# Side-chain recognition of a cyanobacterial CARDB domain

The target is a CARDB domain-containing protein from Cyanophyceae, possibly a single domain of a longer chain. Its binding site is a largely hydrophobic surface of strands and flanking loops, dotted with polar groups.

Target sequence: MLISNFEILVKPIAPAGPPGVARTVVQAYFLTISNLDPNSDVSLDIDFTAITPDLSTNVITFFDVIGSNDPSALIPLPGGKKFRRTVTLPACDTGLFLLQPDIIINPALLTAANLEIRGYVEISVSPLSAIPAVQLLVTPEHRGTFIPQDLIPPPDLDFDQLAYALPIAGGKAIIALP

Starting binder, a 68-residue minibinder: DEKALRILNKLQDFYPEVFKDYKNIKLIYKKEDKDGNIVYIFELTGDKPAYFLQILFFDGSPMVNLIQ

The two are predicted to dock like this:
Amino acid sequence: MLISNFEILVKPIAPAGPPGVARTVVQAYFLTISNLDPNSDVSLDIDFTAITPDLSTNVITFFDVIGSNDPSALIPLPGGKKFRRTVTLPACDTGLFLLQPDIIINPALLTAANLEIRGYVEISVSPLSAIPAVQLLVTPEHRGTFIPQDLIPPPDLDFDQLAYALPIAGGKAIIALP
Amino acid sequence: DEKALRILNKLQDFYPEVFKDYKNIKLIYKKEDKDGNIVYIFELTGDKPAYFLQILFFDGSPMVNLIQ
């Protein structure tokens, strides 16, 4: 089921600010997911499709229910344009999924400051799920931070953050899968 | 601080080839902003030029960035 668009950024934003002010945005996609089943765990396939450019190895994911914040790469699906992570949500519980630029494996993303990936997000019940059908509550967001232009030595860092909710496809936060 | 150190340990396990060259990791900055987001900066030092690892918590979920 289609959930939302997404946009991953590592790029300068306009207008240009004074020297030493954060001007490169690192923007990530956040997806809060609640399993509304009262009794059973559900396993979900979370799929990201991007074409021009594709996700490739430019991103990392985190998933958290109990404070574990588990990092994982996305798994490329056949065709090379769709990338997947499978997650498990306990009954009645809520997880937070994060897709961000992978600056740790690829520090050049921040130096180049020209990453802009657009696409869309789908959720389905995994074939490996304990239950074949579920109701979910979903909230997609973009969140990000601004990186200072001059980082060395560590400056007097005033961190600005951004956060905004995304429209949900079909206009309903409660979704029934399949 | 325990959350940030847990994430740092997970990152070291997930990116062993990145962190192997850094012999010392030191927390040098922590600040909570007006919206309750918490930023940690760790200095990574060793046989290479220093990097800064940012761990930023939005409602408990970390964004993580490596900064030169």

Structures and effects alike came from computational prediction, and nothing was measured. Each candidate carried one or two swaps in the binder and was compared with the working design, the best one so far.

## The helices and neighboring strands

The first candidate was K10L+P62R. Binder K10 formed a salt bridge with target D70 and a hydrogen bond to the S68 backbone, while binder P62 lay against target F62 and N69. Introduced together, the swaps were a large predicted setback for binding. No reliable pose emerged, and neither swap could be blamed alone.

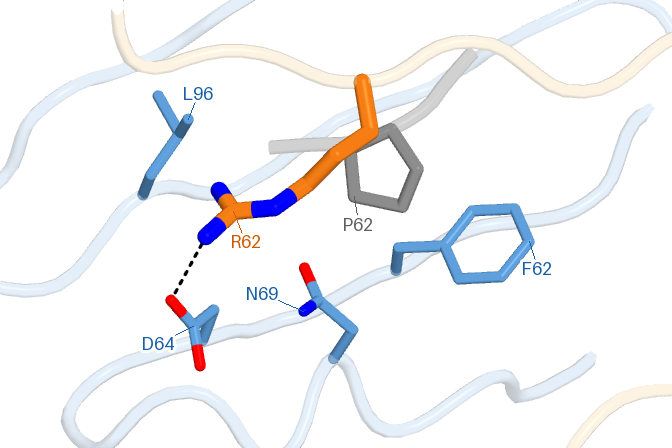
P62R beside target F62, D64, N69 and L96, with the old side chain gray, the new one orange and target residues blue. Dashes in these pictures mark polar contacts in a single prediction; the text follows the consensus of the predictions, so the two can differ.

V18Q replaced a second-helix valine resting on target I104 and I105. The variant was predicted to bind about as strongly as the working design and was not kept. Glutamine touched both isoleucines, perhaps through its methylene groups.

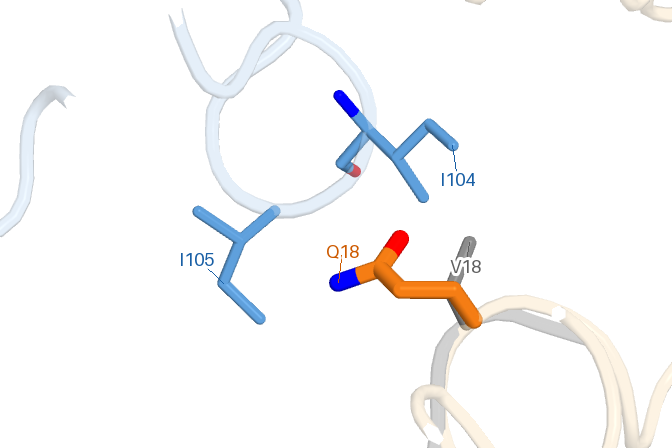
V18Q beside target I104 and I105.

F52L changed a third-strand residue that only grazed target I152. Predicted binding improved, and this became the working design. Leucine merely brushed target L151 and L157, but binder Q54 gained a hydrogen bond to target T145, so the benefit may have come from resettling the sheet.

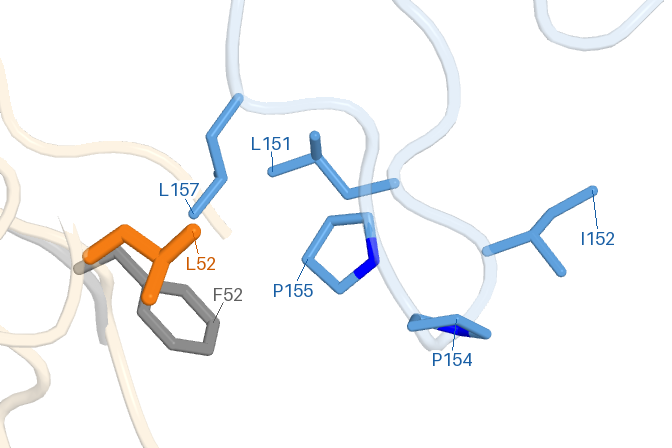
F52L near target L151, I152 and L157.

L11V shortened a first-helix side chain that touched target F62 and I104. The predicted result was a setback. Valine reached only F62, and its shorter length and poorer fit to helices were both plausible causes.

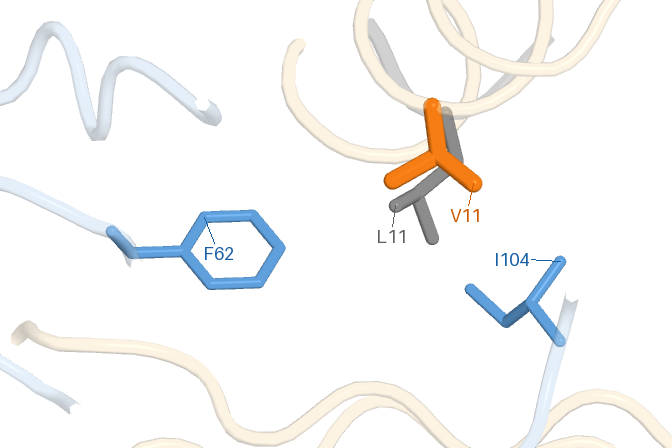
L11V with target F62 and I104.

F14I removed a ring from the same helix, where it met target I60, P71 and S72. With this swap in place, predicted binding was far weaker. Isoleucine retained only P71, suggesting that a broad ring was needed to span the patch.

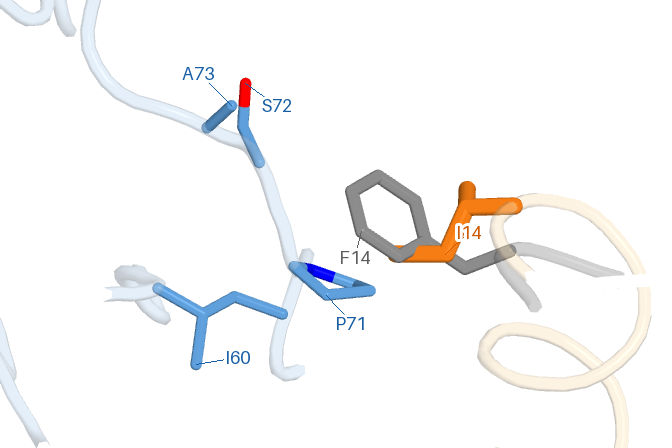
F14I facing target I60, P71 and S72.

## The loops and the sheet

D59M replaced a loop aspartate paired with target R143. It was a large setback for modelled binding. Methionine found no lasting partner, and loss of the salt bridge was the likely cost.

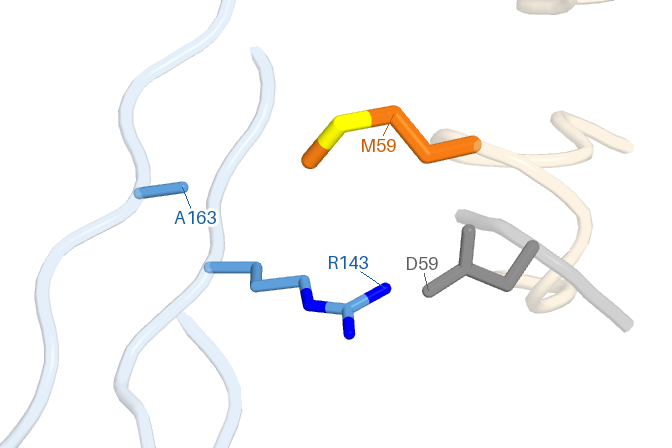
D59M near target R143 and A163.

In I28Y+L66A, the original first-strand isoleucine touched target L157, and the fourth-strand leucine touched target I104. The variant was predicted to bind less strongly than the working design. Tyrosine hydrogen-bonded to the target's L151 backbone, and alanine contacted target I103 instead. Reduced hydrophobic cover of I104 may have mattered, but the swaps were not separated.

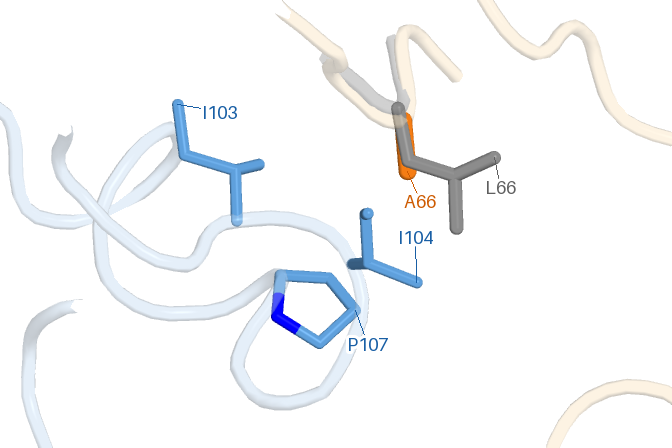
L66A beside target I103, I104 and P107.

I55T altered a third-strand residue with no consistent target contact. Computed binding improved, and the swap was carried forward. Threonine hydrogen-bonded to target T145, replacing binder Q54 in that role, and leaned on target Q161. A small hydroxyl-bearing residue apparently suited this polar spot.

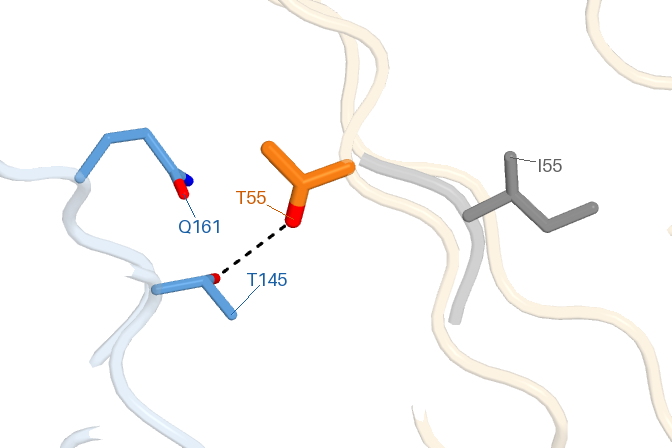
I55T by target T145 and Q161, with the old binder overlaid on the new pose.

Y15F removed the hydroxyl from a loop tyrosine that hydrogen-bonded to target D102 and lay on I104 and I105. The prediction was a setback. Phenylalanine kept both isoleucines and touched target I60, but lost D102, pointing to the hydrogen bond as the missing piece.

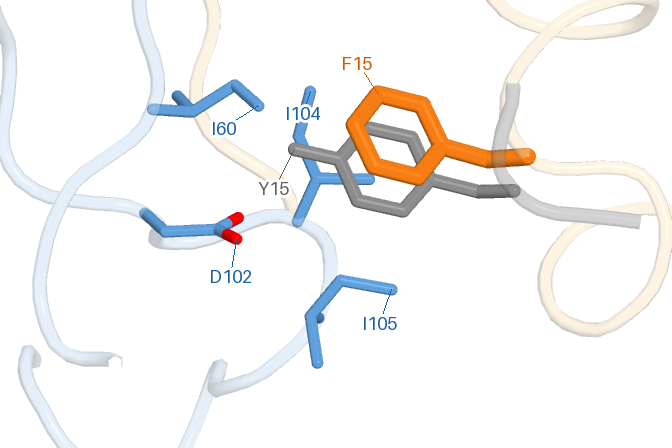
Y15F among target I60, D102, I104 and I105.

## The central strands

I41L+Q54I changed a second-strand isoleucine touching target F159 and a third-strand glutamine by then lacking a regular partner. With both in place, predicted binding was stronger, and the pair joined the working design. Binder L41 only skimmed target L151, L157 and F159, and I54 made no sustained contact. Binder P62 gained a backbone hydrogen bond to target Q100, hinting at an indirect effect attributable to neither swap alone.

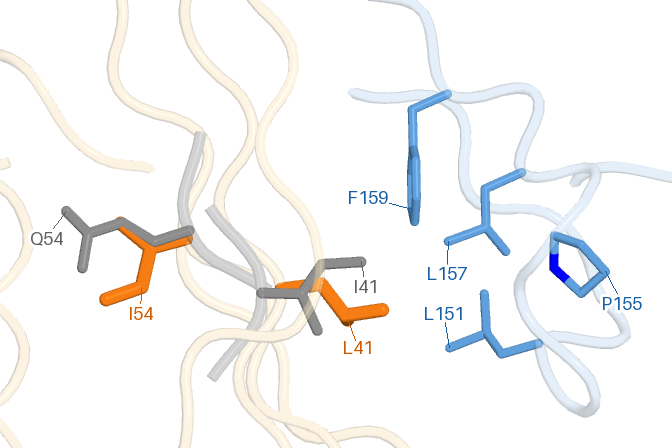
I41L+Q54I near target L151, L157 and F159.

N37L+V39R altered two second-strand residues: the asparagine grazed target Q161, and the valine rested on target F159. The pair was neutral for predicted binding and was set aside. Leucine settled against Q161, while arginine kept F159 and hydrogen-bonded to target T145, Q161 and the D160 backbone. Binder T55 lost its contacts, so one polar network seemed to replace another.

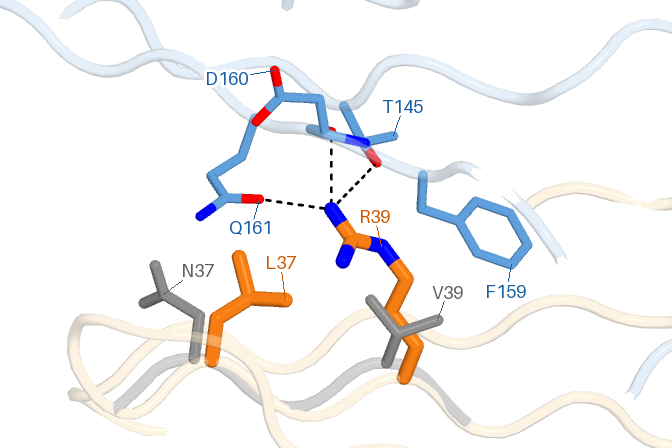
N37L+V39R with target T145, F159, D160 and Q161.

F57I replaced a third-strand ring lying on target F30, R143 and Q161. The variant was expected to bind about as well as the working design, which stayed unchanged. Isoleucine gave up F30 but added target G144 and a backbone hydrogen bond to R143, possibly an even exchange.

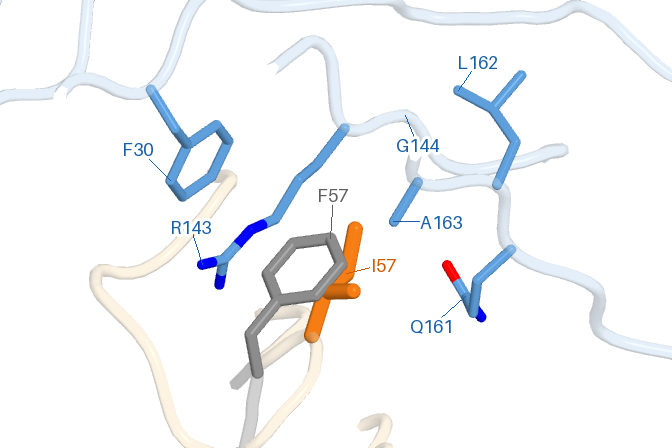
F57I among target F30, R143, G144 and Q161.

L53I moved the branch point of a side chain touching target I147 and F159. Predicted binding was essentially unaffected, and leucine stayed. Isoleucine met the same partners, suggesting that either hydrophobic shape would serve.

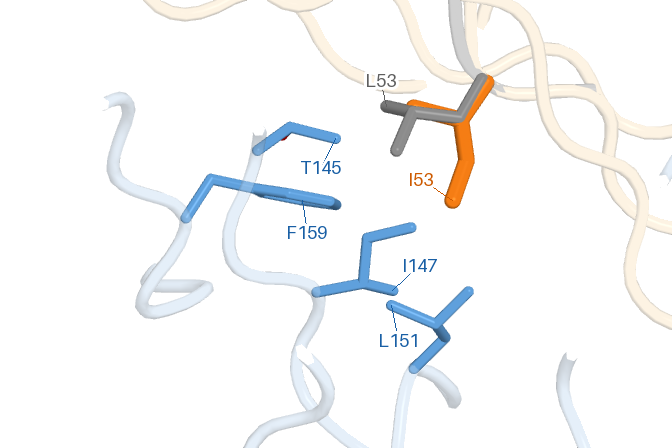
L53I beside target I147 and F159.

## The aromatic side chains and the fourth strand

F14Y added a hydroxyl to the ring spanning target I60, P71 and S72. The change was neutral in the prediction and was not adopted. Tyrosine preserved all those contacts and hydrogen-bonded to the target's A73 backbone. Taken with F14I, this suggested that the ring was what counted.

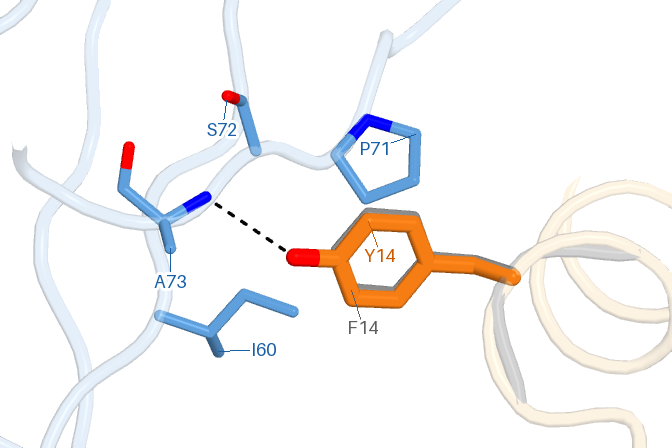
F14Y facing target I60, P71, S72 and A73.

S61D charged a fourth-strand position next to target F30 and L98. Predicted binding was weaker than for the working design. Aspartate formed a salt bridge with target R143 and touched F30 and L96, but binder G60 lost its backbone hydrogen bond to target N69. Placing a carboxylate among hydrophobic residues may have cost more than the ion pair returned.

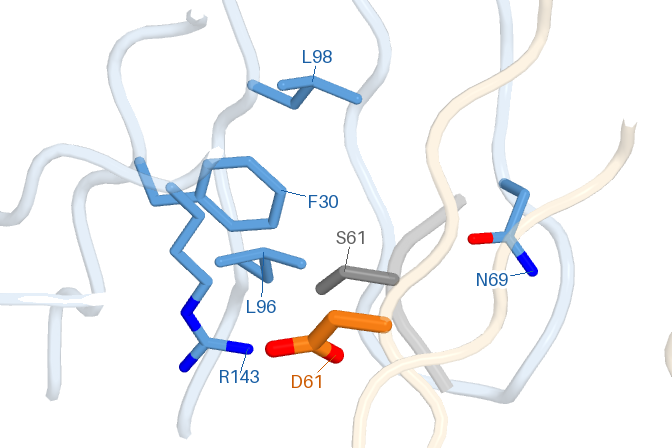
S61D with target F30, L96, L98 and R143.

D59H+M63F replaced the aspartate that paired with target R143 and touched L96, along with a fourth-strand methionine nestled among target V26, A28, F30 and G144. The combination was a large predicted setback. Histidine held no stable contact, although phenylalanine extended its reach to target L98, Q100 and T145. The lost salt bridge echoed D59M, but crowding by the ring could not be excluded.

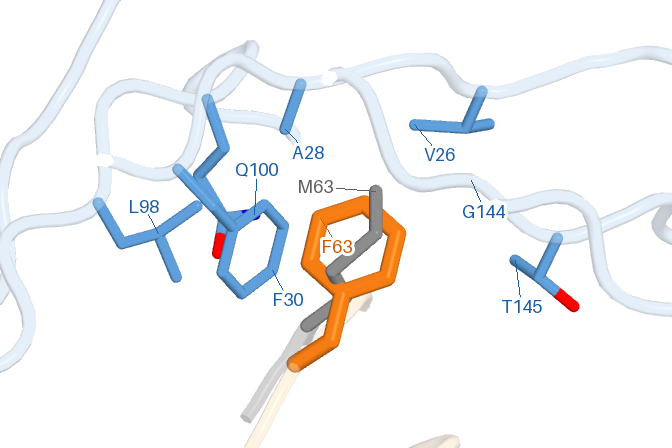
M63F among target V26, A28, F30, L98 and G144.

Y15V+F57N removed two rings, one on target D102, I104 and I105, the other on target F30, R143 and Q161. The variant was predicted to bind less strongly. Valine retained only I105 and asparagine only F30. Losing D102 again was consistent with Y15F, though either swap could have contributed.

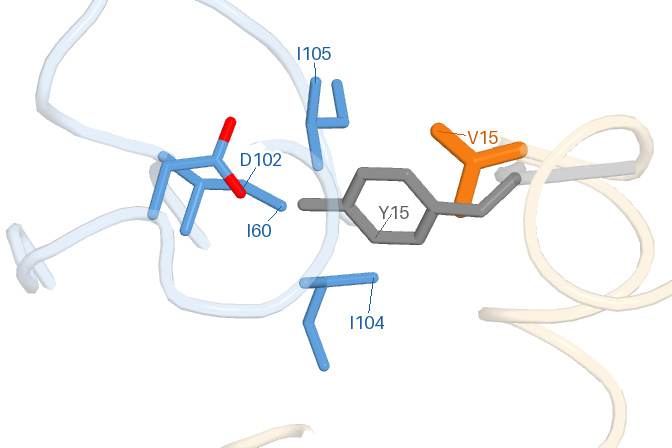
Y15V near target D102, I104 and I105.

N65I replaced a fourth-strand asparagine touching target I103 and I147. Modelled binding was little changed, and the swap was not kept. Isoleucine added target V26, but binder P62 lost its hydrogen bond to target Q100, which may have offset the extra packing.

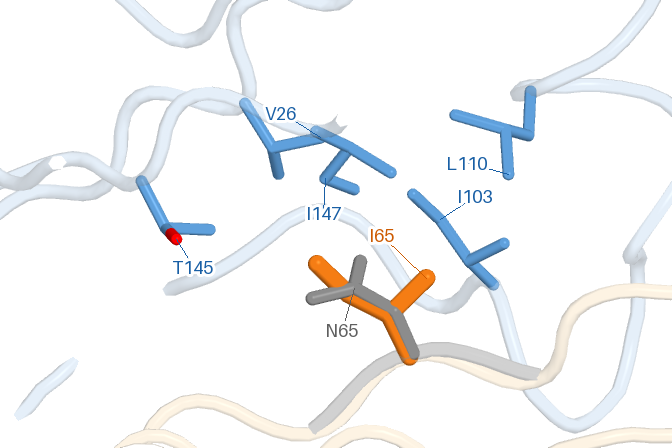
N65I beside target V26, I103 and I147.

## The assembled interface

The best design combined I41L+F52L+Q54I+I55T. It was predicted to bind far better than the starting binder, with a confidently modelled interface.

Final sequence: DEKALRILNKLQDFYPEVFKDYKNIKLIYKKEDKDGNIVYLFELTGDKPAYLLITLFFDGSPMVNLIQ

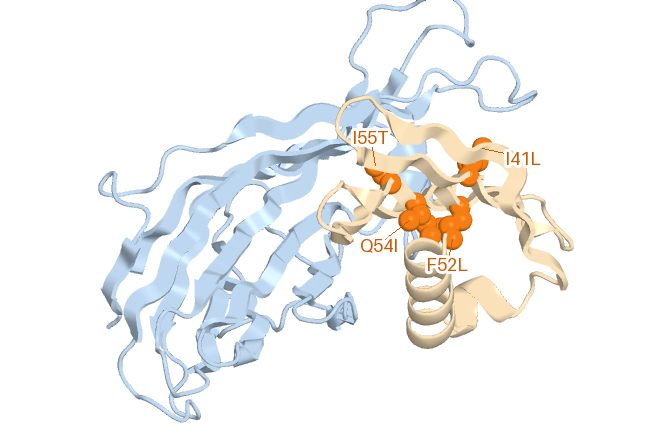
The final complex, with the target pale blue, the binder pale orange and side chains that differ from the start as orange spheres.

The predictions favored an aromatic ring at binder position 14 over target I60, P71 and S72, tyrosine at 15 for target D102, and aspartate at 59 for target R143. They preferred leucine to valine at 11, and threonine to isoleucine at 55, beside target T145. Leucine at 52 and the L41/I54 pair also helped, apparently indirectly.

The binder's fourth strand supplied backbone hydrogen bonds to target N69 and Q100, with hydrophobic packing from P62, M63, V64 and L66. Binder positions 18, 53, 57 and 65 tolerated the single swaps tried, as did 37 and 39 together.

The predictions argued against losing the ring at 14, the hydroxyl at 15 or the acid at 59, against aspartate at 61, and against the pairs K10L+P62R and I28Y+L66A. Extra contacts alone were a poor guide, since they often came at the expense of existing ones.